Biochemist: The target is a plant protein, the inhibitor of trypsin and Hageman factor, and the binder is a nanobody, numbered sequentially along its chain.

Target: MASECEGKSSWPELVGVQGEVAAETIKRENPHITTVDIVLEGTSVTKDFYCTRVRVWVDENGIVISVPTIG

Starting nanobody: QVQLQESGGGLVQPGGSLRLSCAASGRTSNIYLVSWFRQAPGKEREFVAVAYWREDKTFYADSVQGRFTVSRDDAKNTVYLQMNSLKPEDTAVYYCAILVRIRRRRHRLYWGQGTQVTVSS

Co-folded model of the target and the binder:
Amino acid sequence: MASECEGKSSWPELVGVQGEVAAETIKRENPHITTVDIVLEGTSVTKDFYCTRVRVWVDENGIVISVPTIG
Amino acid sequence: QVQLQESGGGLVQPGGSLRLSCAASGRTSNIYLVSWFRQAPGKEREFVAVAYWREDKTFYADSVQGRFTVSRDDAKNTVYLQMNSLKPEDTAVYYCAILVRIRRRRHRLYWGQGTQVTVSS
Repeated sequence: MASECEGKSSWPELVGVQGEVAAETIKRENPHITTVDIVLEGTSVTKDFYCTRVRVWVDENGIVISVPTIG
Repeated sequence: QVQLQESGGGLVQPGGSLRLSCAASGRTSNIYLVSWFRQAPGKEREFVAVAYWREDKTFYADSVQGRFTVSRDDAKNTVYLQMNSLKPEDTAVYYCAILVRIRRRRHRLYWGQGTQVTVSS
């Protein structure tokens, strides 16, 4: 049985954490993640999917306000 | 908008227990998840626990796993953190935070004022 993406795939514990700290944690906890994009809520992004990327959605103060998830 | 009020903190001996409460008022119809954080003097705020509002999913920091339990009372819009087997390392101001979904891709994070927990002989 094969997983679509390897390793930890979501980080609900990072909601409320500073975006840069969240990015460091994500890369440490899943070494397959090569790209962590810190994105301001409301920004238009592509609708593609990558197993090596996590988008970290933040508010205007840089605080994570969505559960970071592989995609 | 949502307002959060933590309570239940205090001074307790090592090995003791406390239950923290976080009462939410205001526009609480779309709570997505609730988190507990803590901050000790001179340290950064750290994650303690998170629970999804509509699901039986909770996650705990390794340092509190097996000792702390999140529960909620939906009728009162109140979240609890039961803290057992307390250690001096658990001394901190504890904050609750609630993530509310405003619409499809819009969220708002609300924080309580904090409640002090002191574990000391």

Where is the site?

Structural biologist: It spans the target's Pro12 to Gly16, Leu40 and Glu41, and Asp59 to Thr69, mixing hydrophobic and acidic side chains. Structures and outcomes alike are computed rather than measured.

Biochemist: The starting nanobody is our first template. Trial 1 edits its CDR3: Leu99 to Ala and Leu109 to Met. Both leucines touch target Ile65, and Leu99 also meets Val15. How does the variant compare?

Structural biologist: It is predicted to outperform the template, and replaces it. The pose shifts: Ala99 retains target Ile65, while Met109 lies against Ile63 and Ile65 and makes a backbone hydrogen bond to Asp59. A smaller residue paired with a flexible one may seat the loop better.

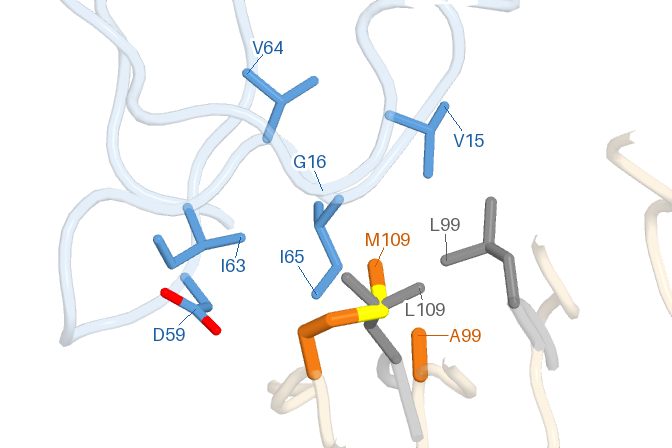
Leu99 to Ala and Leu109 to Met near target Val15, Asp59, Ile63 and Ile65, with old side chains gray, new ones orange and target residues blue. Here and below, any dashes link polar atoms that lie close in one sampled model; only those that persist from model to model count as bonds in the text.

Biochemist: Trial 2 combines Phe59 to Tyr in CDR2, Arg108 to Lys and Met109 to Val. Besides Met109's contacts, Phe59 covers target Pro12 and Val67, and Arg108 forms a salt bridge with Glu60. Is this an improvement?

Structural biologist: No, a large predicted step backward, with no reliable pose. Valine may lack methionine's reach, but any of these edits could be responsible.

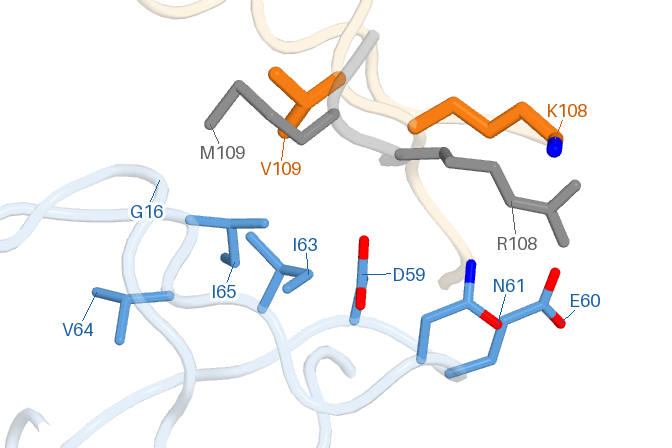
Met109 to Val and Arg108 to Lys near target Asp59, Glu60, Ile63 and Ile65.

Biochemist: Trial 3 makes Lys57 to Arg in CDR2, with Val100 to Ala and His107 to Pro in CDR3. Only His107 has steady contacts, hydrogen-bonding to target Glu41 and touching Ile65. Does recognition improve?

Structural biologist: Yes, predicted recognition improves, and all three carry forward. Pro107 rests on target Glu41 without hydrogen bonds, the other two still lack steady partners, and binder Arg108 settles against Glu60. Proline might stiffen the loop, though the contacts don't explain the gain.

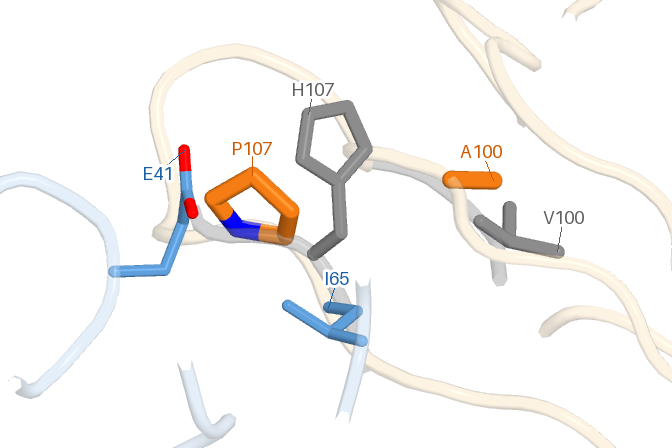
His107 to Pro and Val100 to Ala near target Glu41 and Ile65.

Biochemist: Trial 4 is Ser35 to Arg in CDR1, where serine just grazes target Val15. Is it predicted to bind more strongly?

Structural biologist: No, it appears to bind far more weakly, and no convincing complex emerges. A long, charged side chain probably cannot fit beside that hydrophobic valine.

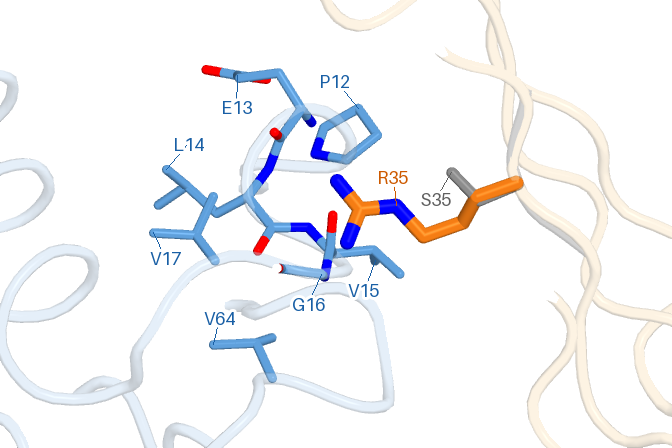
Ser35 to Arg, overlaid on the template's pose, near target Pro12, Val15 and Gly16.

Biochemist: Trial 5 is Tyr52 to Trp in CDR2. The tyrosine leans on target Val67 and hydrogen-bonds to its backbone. How does predicted affinity compare?

Structural biologist: It falls far short of the template, and the placement is uncertain. The larger ring may crowd this edge of the interface.

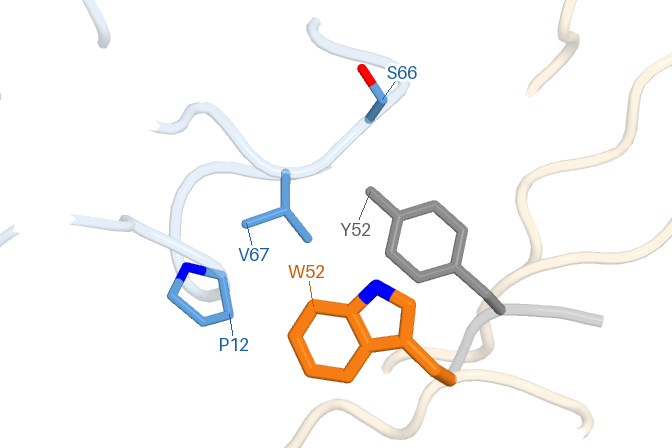
Tyr52 to Trp near target Pro12, Ser66 and Val67.

Biochemist: Trial 6 pairs Tyr52 to Phe with Arg108 to Trp, changing the partners of target Val67 and Glu60. Is that an improvement?

Structural biologist: No, the prediction is a big step backward, without a dependable pose. Phenylalanine lacks the hydrogen-bonding hydroxyl and tryptophan cannot form a salt bridge, so either could contribute.

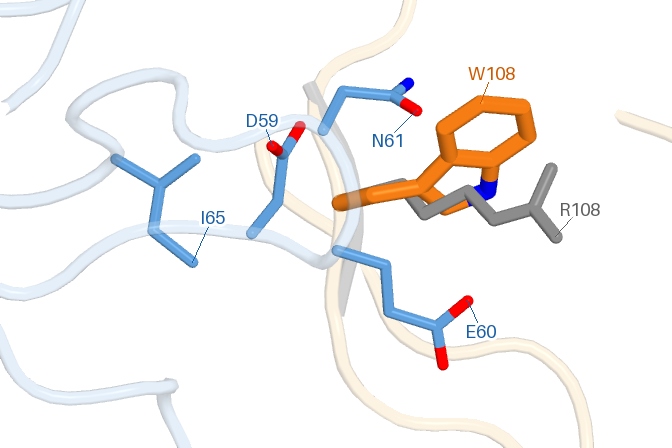
Arg108 to Trp near target Asp59, Glu60 and Asn61.

Biochemist: Trial 7 is Leu33 to Met in CDR1. Leucine lightly brushes target Val15, Ile65, Ser66 and Val67. Does the edit improve recognition?

Structural biologist: No, modelled recognition worsens sharply. Met33 sits more closely against target Val15, Ile65 and Ser66, while binder Arg108 loses its packing with Glu60. The longer side chain may nudge the nanobody out of position.

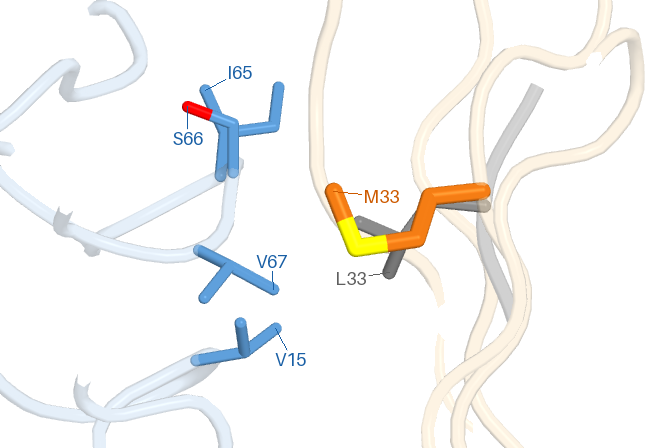
Leu33 to Met near target Val15, Ile65, Ser66 and Val67.

Biochemist: Trial 8 is Arg106 to Lys in CDR3, where arginine lies against target Leu40. Is stronger binding predicted?

Structural biologist: No, it appears comparable, so the template stays. Lys106 only skims target Leu40 and Glu41, suggesting that either flexible, positive side chain serves here.

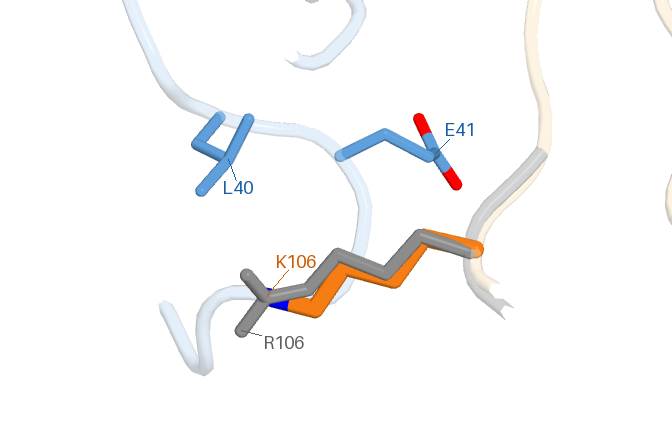
Arg106 to Lys near target Leu40 and Glu41.

Biochemist: Trial 9 is Pro107 to Ile, replacing the ring that rests on target Glu41. How does it compare?

Structural biologist: It outperforms the template in the prediction and takes its place. Ile107 contacts target Glu41 and Ile65, with a backbone hydrogen bond to Glu41. Binder Arg101 gains a salt bridge to Glu41, although Arg108 leaves Glu60. Isoleucine probably helps by offering both hydrophobic surface and the backbone NH that proline lacks.

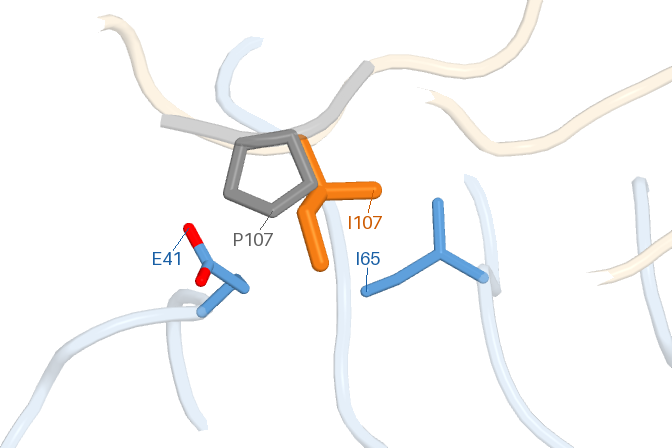
Pro107 to Ile near target Glu41 and Ile65.

Biochemist: Trial 10 is Arg106 to Trp. Arginine now touches target Leu40 and hydrogen-bonds to the Glu41 backbone. Is the variant an improvement?

Structural biologist: No, it is a major computed setback. Trp106 lies against target Glu60 instead, and binder Val50 loses Val15. A bulky, neutral ring seems to suit this acidic neighbourhood less than arginine or lysine does.

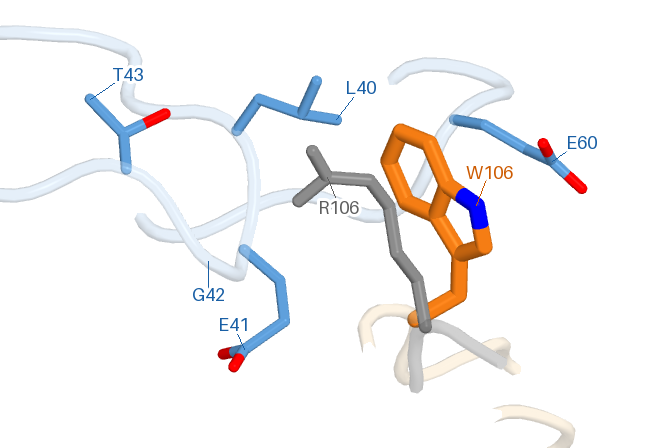
Arg106 to Trp near target Leu40, Glu41 and Glu60.

Biochemist: Trial 11 makes Ser35 to Ala, Tyr52 to His and Arg101 to Lys. The old residues respectively graze target Val15, bond to the Val67 backbone and pair with Glu41. Does recognition improve?

Structural biologist: No, predicted recognition worsens. Ala35 still grazes target Val15, His52 moves to Ser66, and Lys101 has no steady partner. Binder Val50 gains Pro12 and Arg57 hydrogen-bonds to Thr69, but perhaps these don't offset the lost interactions. No single edit can be blamed.

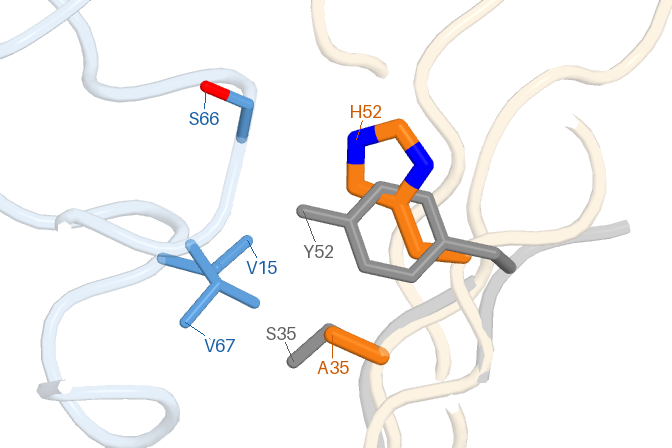
Tyr52 to His and Ser35 to Ala near target Val15, Ser66 and Val67.

Biochemist: Trial 12 is Ala99 to Ile, where alanine touches target Ile65. Is it predicted to bind more strongly?

Structural biologist: No, it appears to bind much more weakly. Ile99 keeps that contact and binder Arg108 regains Glu60, but Met109 loses target Asp59 and Ile63, and Arg106 loses Leu40. The added bulk probably displaces CDR3.

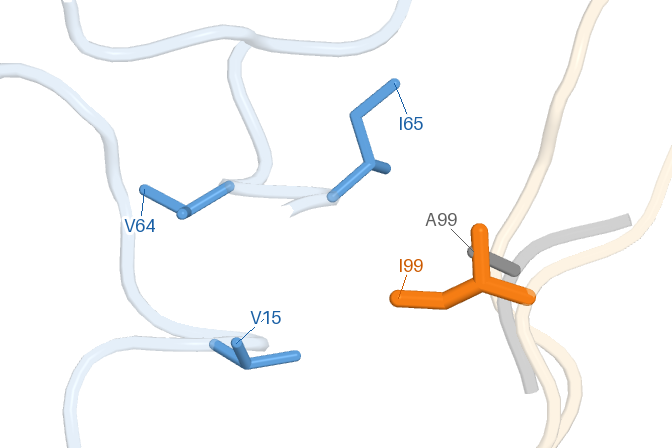
Ala99 to Ile near target Val15, Val64 and Ile65.

Biochemist: Trial 13 is Ile107 to Arg, at the residue spanning target Glu41 and Ile65. How does it measure up?

Structural biologist: It falls well short in the prediction, with no trustworthy pose. Despite the nearby glutamate, arginine may be too long and polar to nestle against target Ile65.

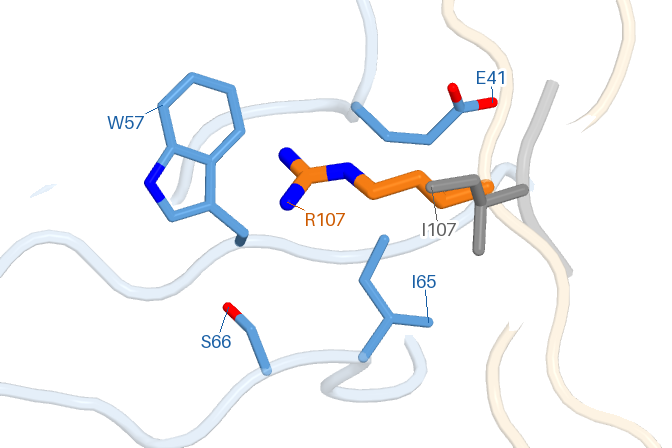
Ile107 to Arg near target Glu41, Trp57, Ile65 and Ser66.

Biochemist: Trial 14 is Tyr52 to Asp. Tyrosine still contacts target Val67 and bonds to its backbone. Is this an improvement?

Structural biologist: Yes, a predicted improvement, and it becomes the template. Asp52 hardly reaches target Ser66 and Val67. Binder Ser35 closes on Val15, Arg57 hydrogen-bonds to Thr69 and Arg108 returns to Glu60, while Arg101 loses its Glu41 salt bridge. Removing the ring may let neighbours settle, so tyrosine's hydrogen bond seems dispensable.

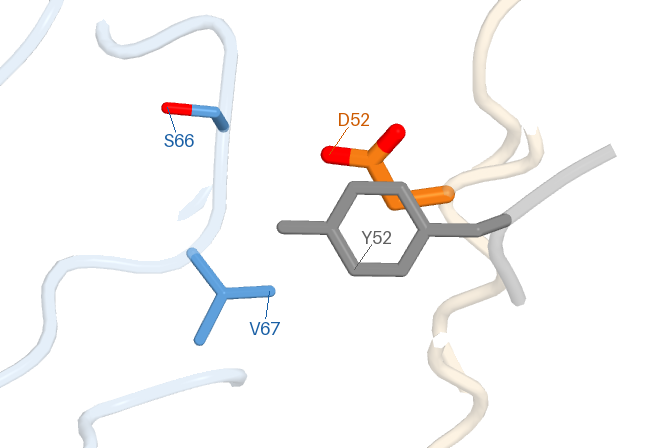
Tyr52 to Asp near target Ser66 and Val67.

Biochemist: Trial 15 combines Ala99 to Pro, Arg108 to Lys and Met109 to Arg. Ala99 now lacks steady contacts, Arg108 pairs with target Glu60, and Met109 holds Asp59, Ile63 and Ile65. Does recognition improve?

Structural biologist: No, computed recognition worsens greatly, and no credible pose is found. Proline could distort the backbone, or arginine could put charge against the target's isoleucines, but the edits cannot be separated.

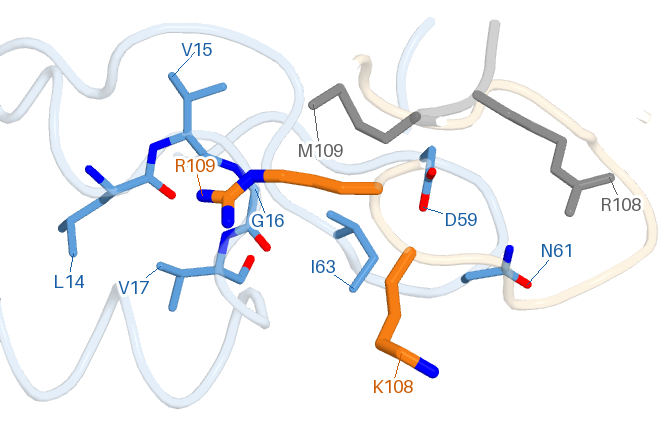
Met109 to Arg and Arg108 to Lys, overlaid on the template's pose, near target Val15, Asp59 and Ile63.

Biochemist: Trial 16 makes Ser35 to Pro, Arg54 to Gln in CDR2, and Phe59 to Asn. Ser35 meets target Val15, Arg54 brushes Glu41 and Ile65, and Phe59 covers Pro12 and Val67. Is stronger binding predicted?

Structural biologist: No, it appears far weaker. Pro35 keeps target Val15, Gln54 has no steady partner, and Asn59 retains only Pro12. Binder Leu33 and Arg101 gain contacts, but Arg57 loses Thr69 and Arg108 loosens from Glu60. Losing the aromatic cover on target Val67 is one plausible contributor.

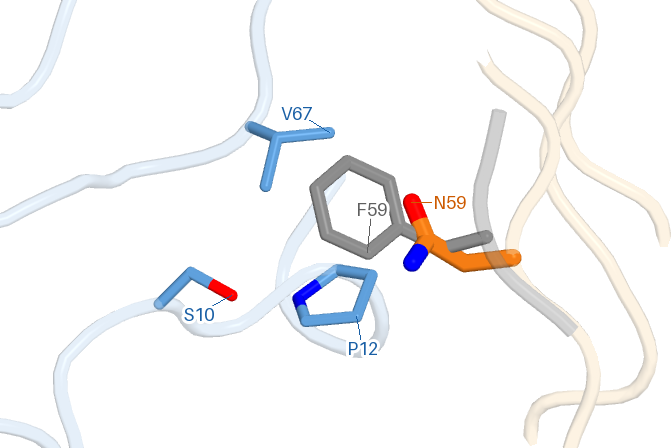
Phe59 to Asn near target Ser10, Pro12 and Val67.

Biochemist: Which design is best overall?

Structural biologist: The one from trial 14, carrying Asp52, Arg57, Ala99, Ala100, Ile107 and Met109. It is predicted to bind far better than the start, with a confidently modelled interface.

Final nanobody: QVQLQESGGGLVQPGGSLRLSCAASGRTSNIYLVSWFRQAPGKEREFVAVADWREDRTFYADSVQGRFTVSRDDAKNTVYLQMNSLKPEDTAVYYCAIAARIRRRRIRMYWGQGTQVTVSS

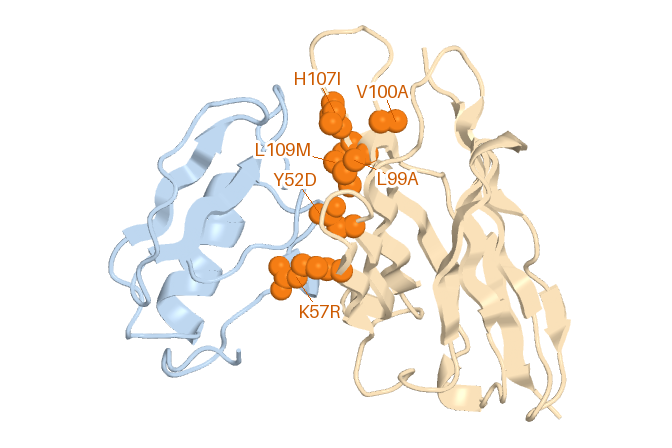
The whole final complex, target pale blue and binder pale orange, with side chains that differ from the start as orange spheres.

Biochemist: What does this target want from a binder?

Structural biologist: The predictions favor a hydrophobic centre with a polar rim. Binder Leu33, Phe47, Val50 and Phe59 cover target Pro12, Val15 and Val67, Trp111 meets Gly16, and Met109 lies on Ile63 and Ile65 while its backbone bonds to Asp59. Around them, the models favor isoleucine at binder position 107 against target Glu41, arginine or lysine at 106 beside Leu40, and keeping Arg108 for Glu60 and Arg57 for Thr69.

They also favor small residues at binder positions 35 and 99, and aspartate over the rings tried at 52. The edits predicted to be worth avoiding are methionine at 33, arginine at 35 or 107, tryptophan at 52 or 106, and isoleucine at 99. Evidence for positions 57, 59, 108 and 109 is less direct, since they only change alongside others.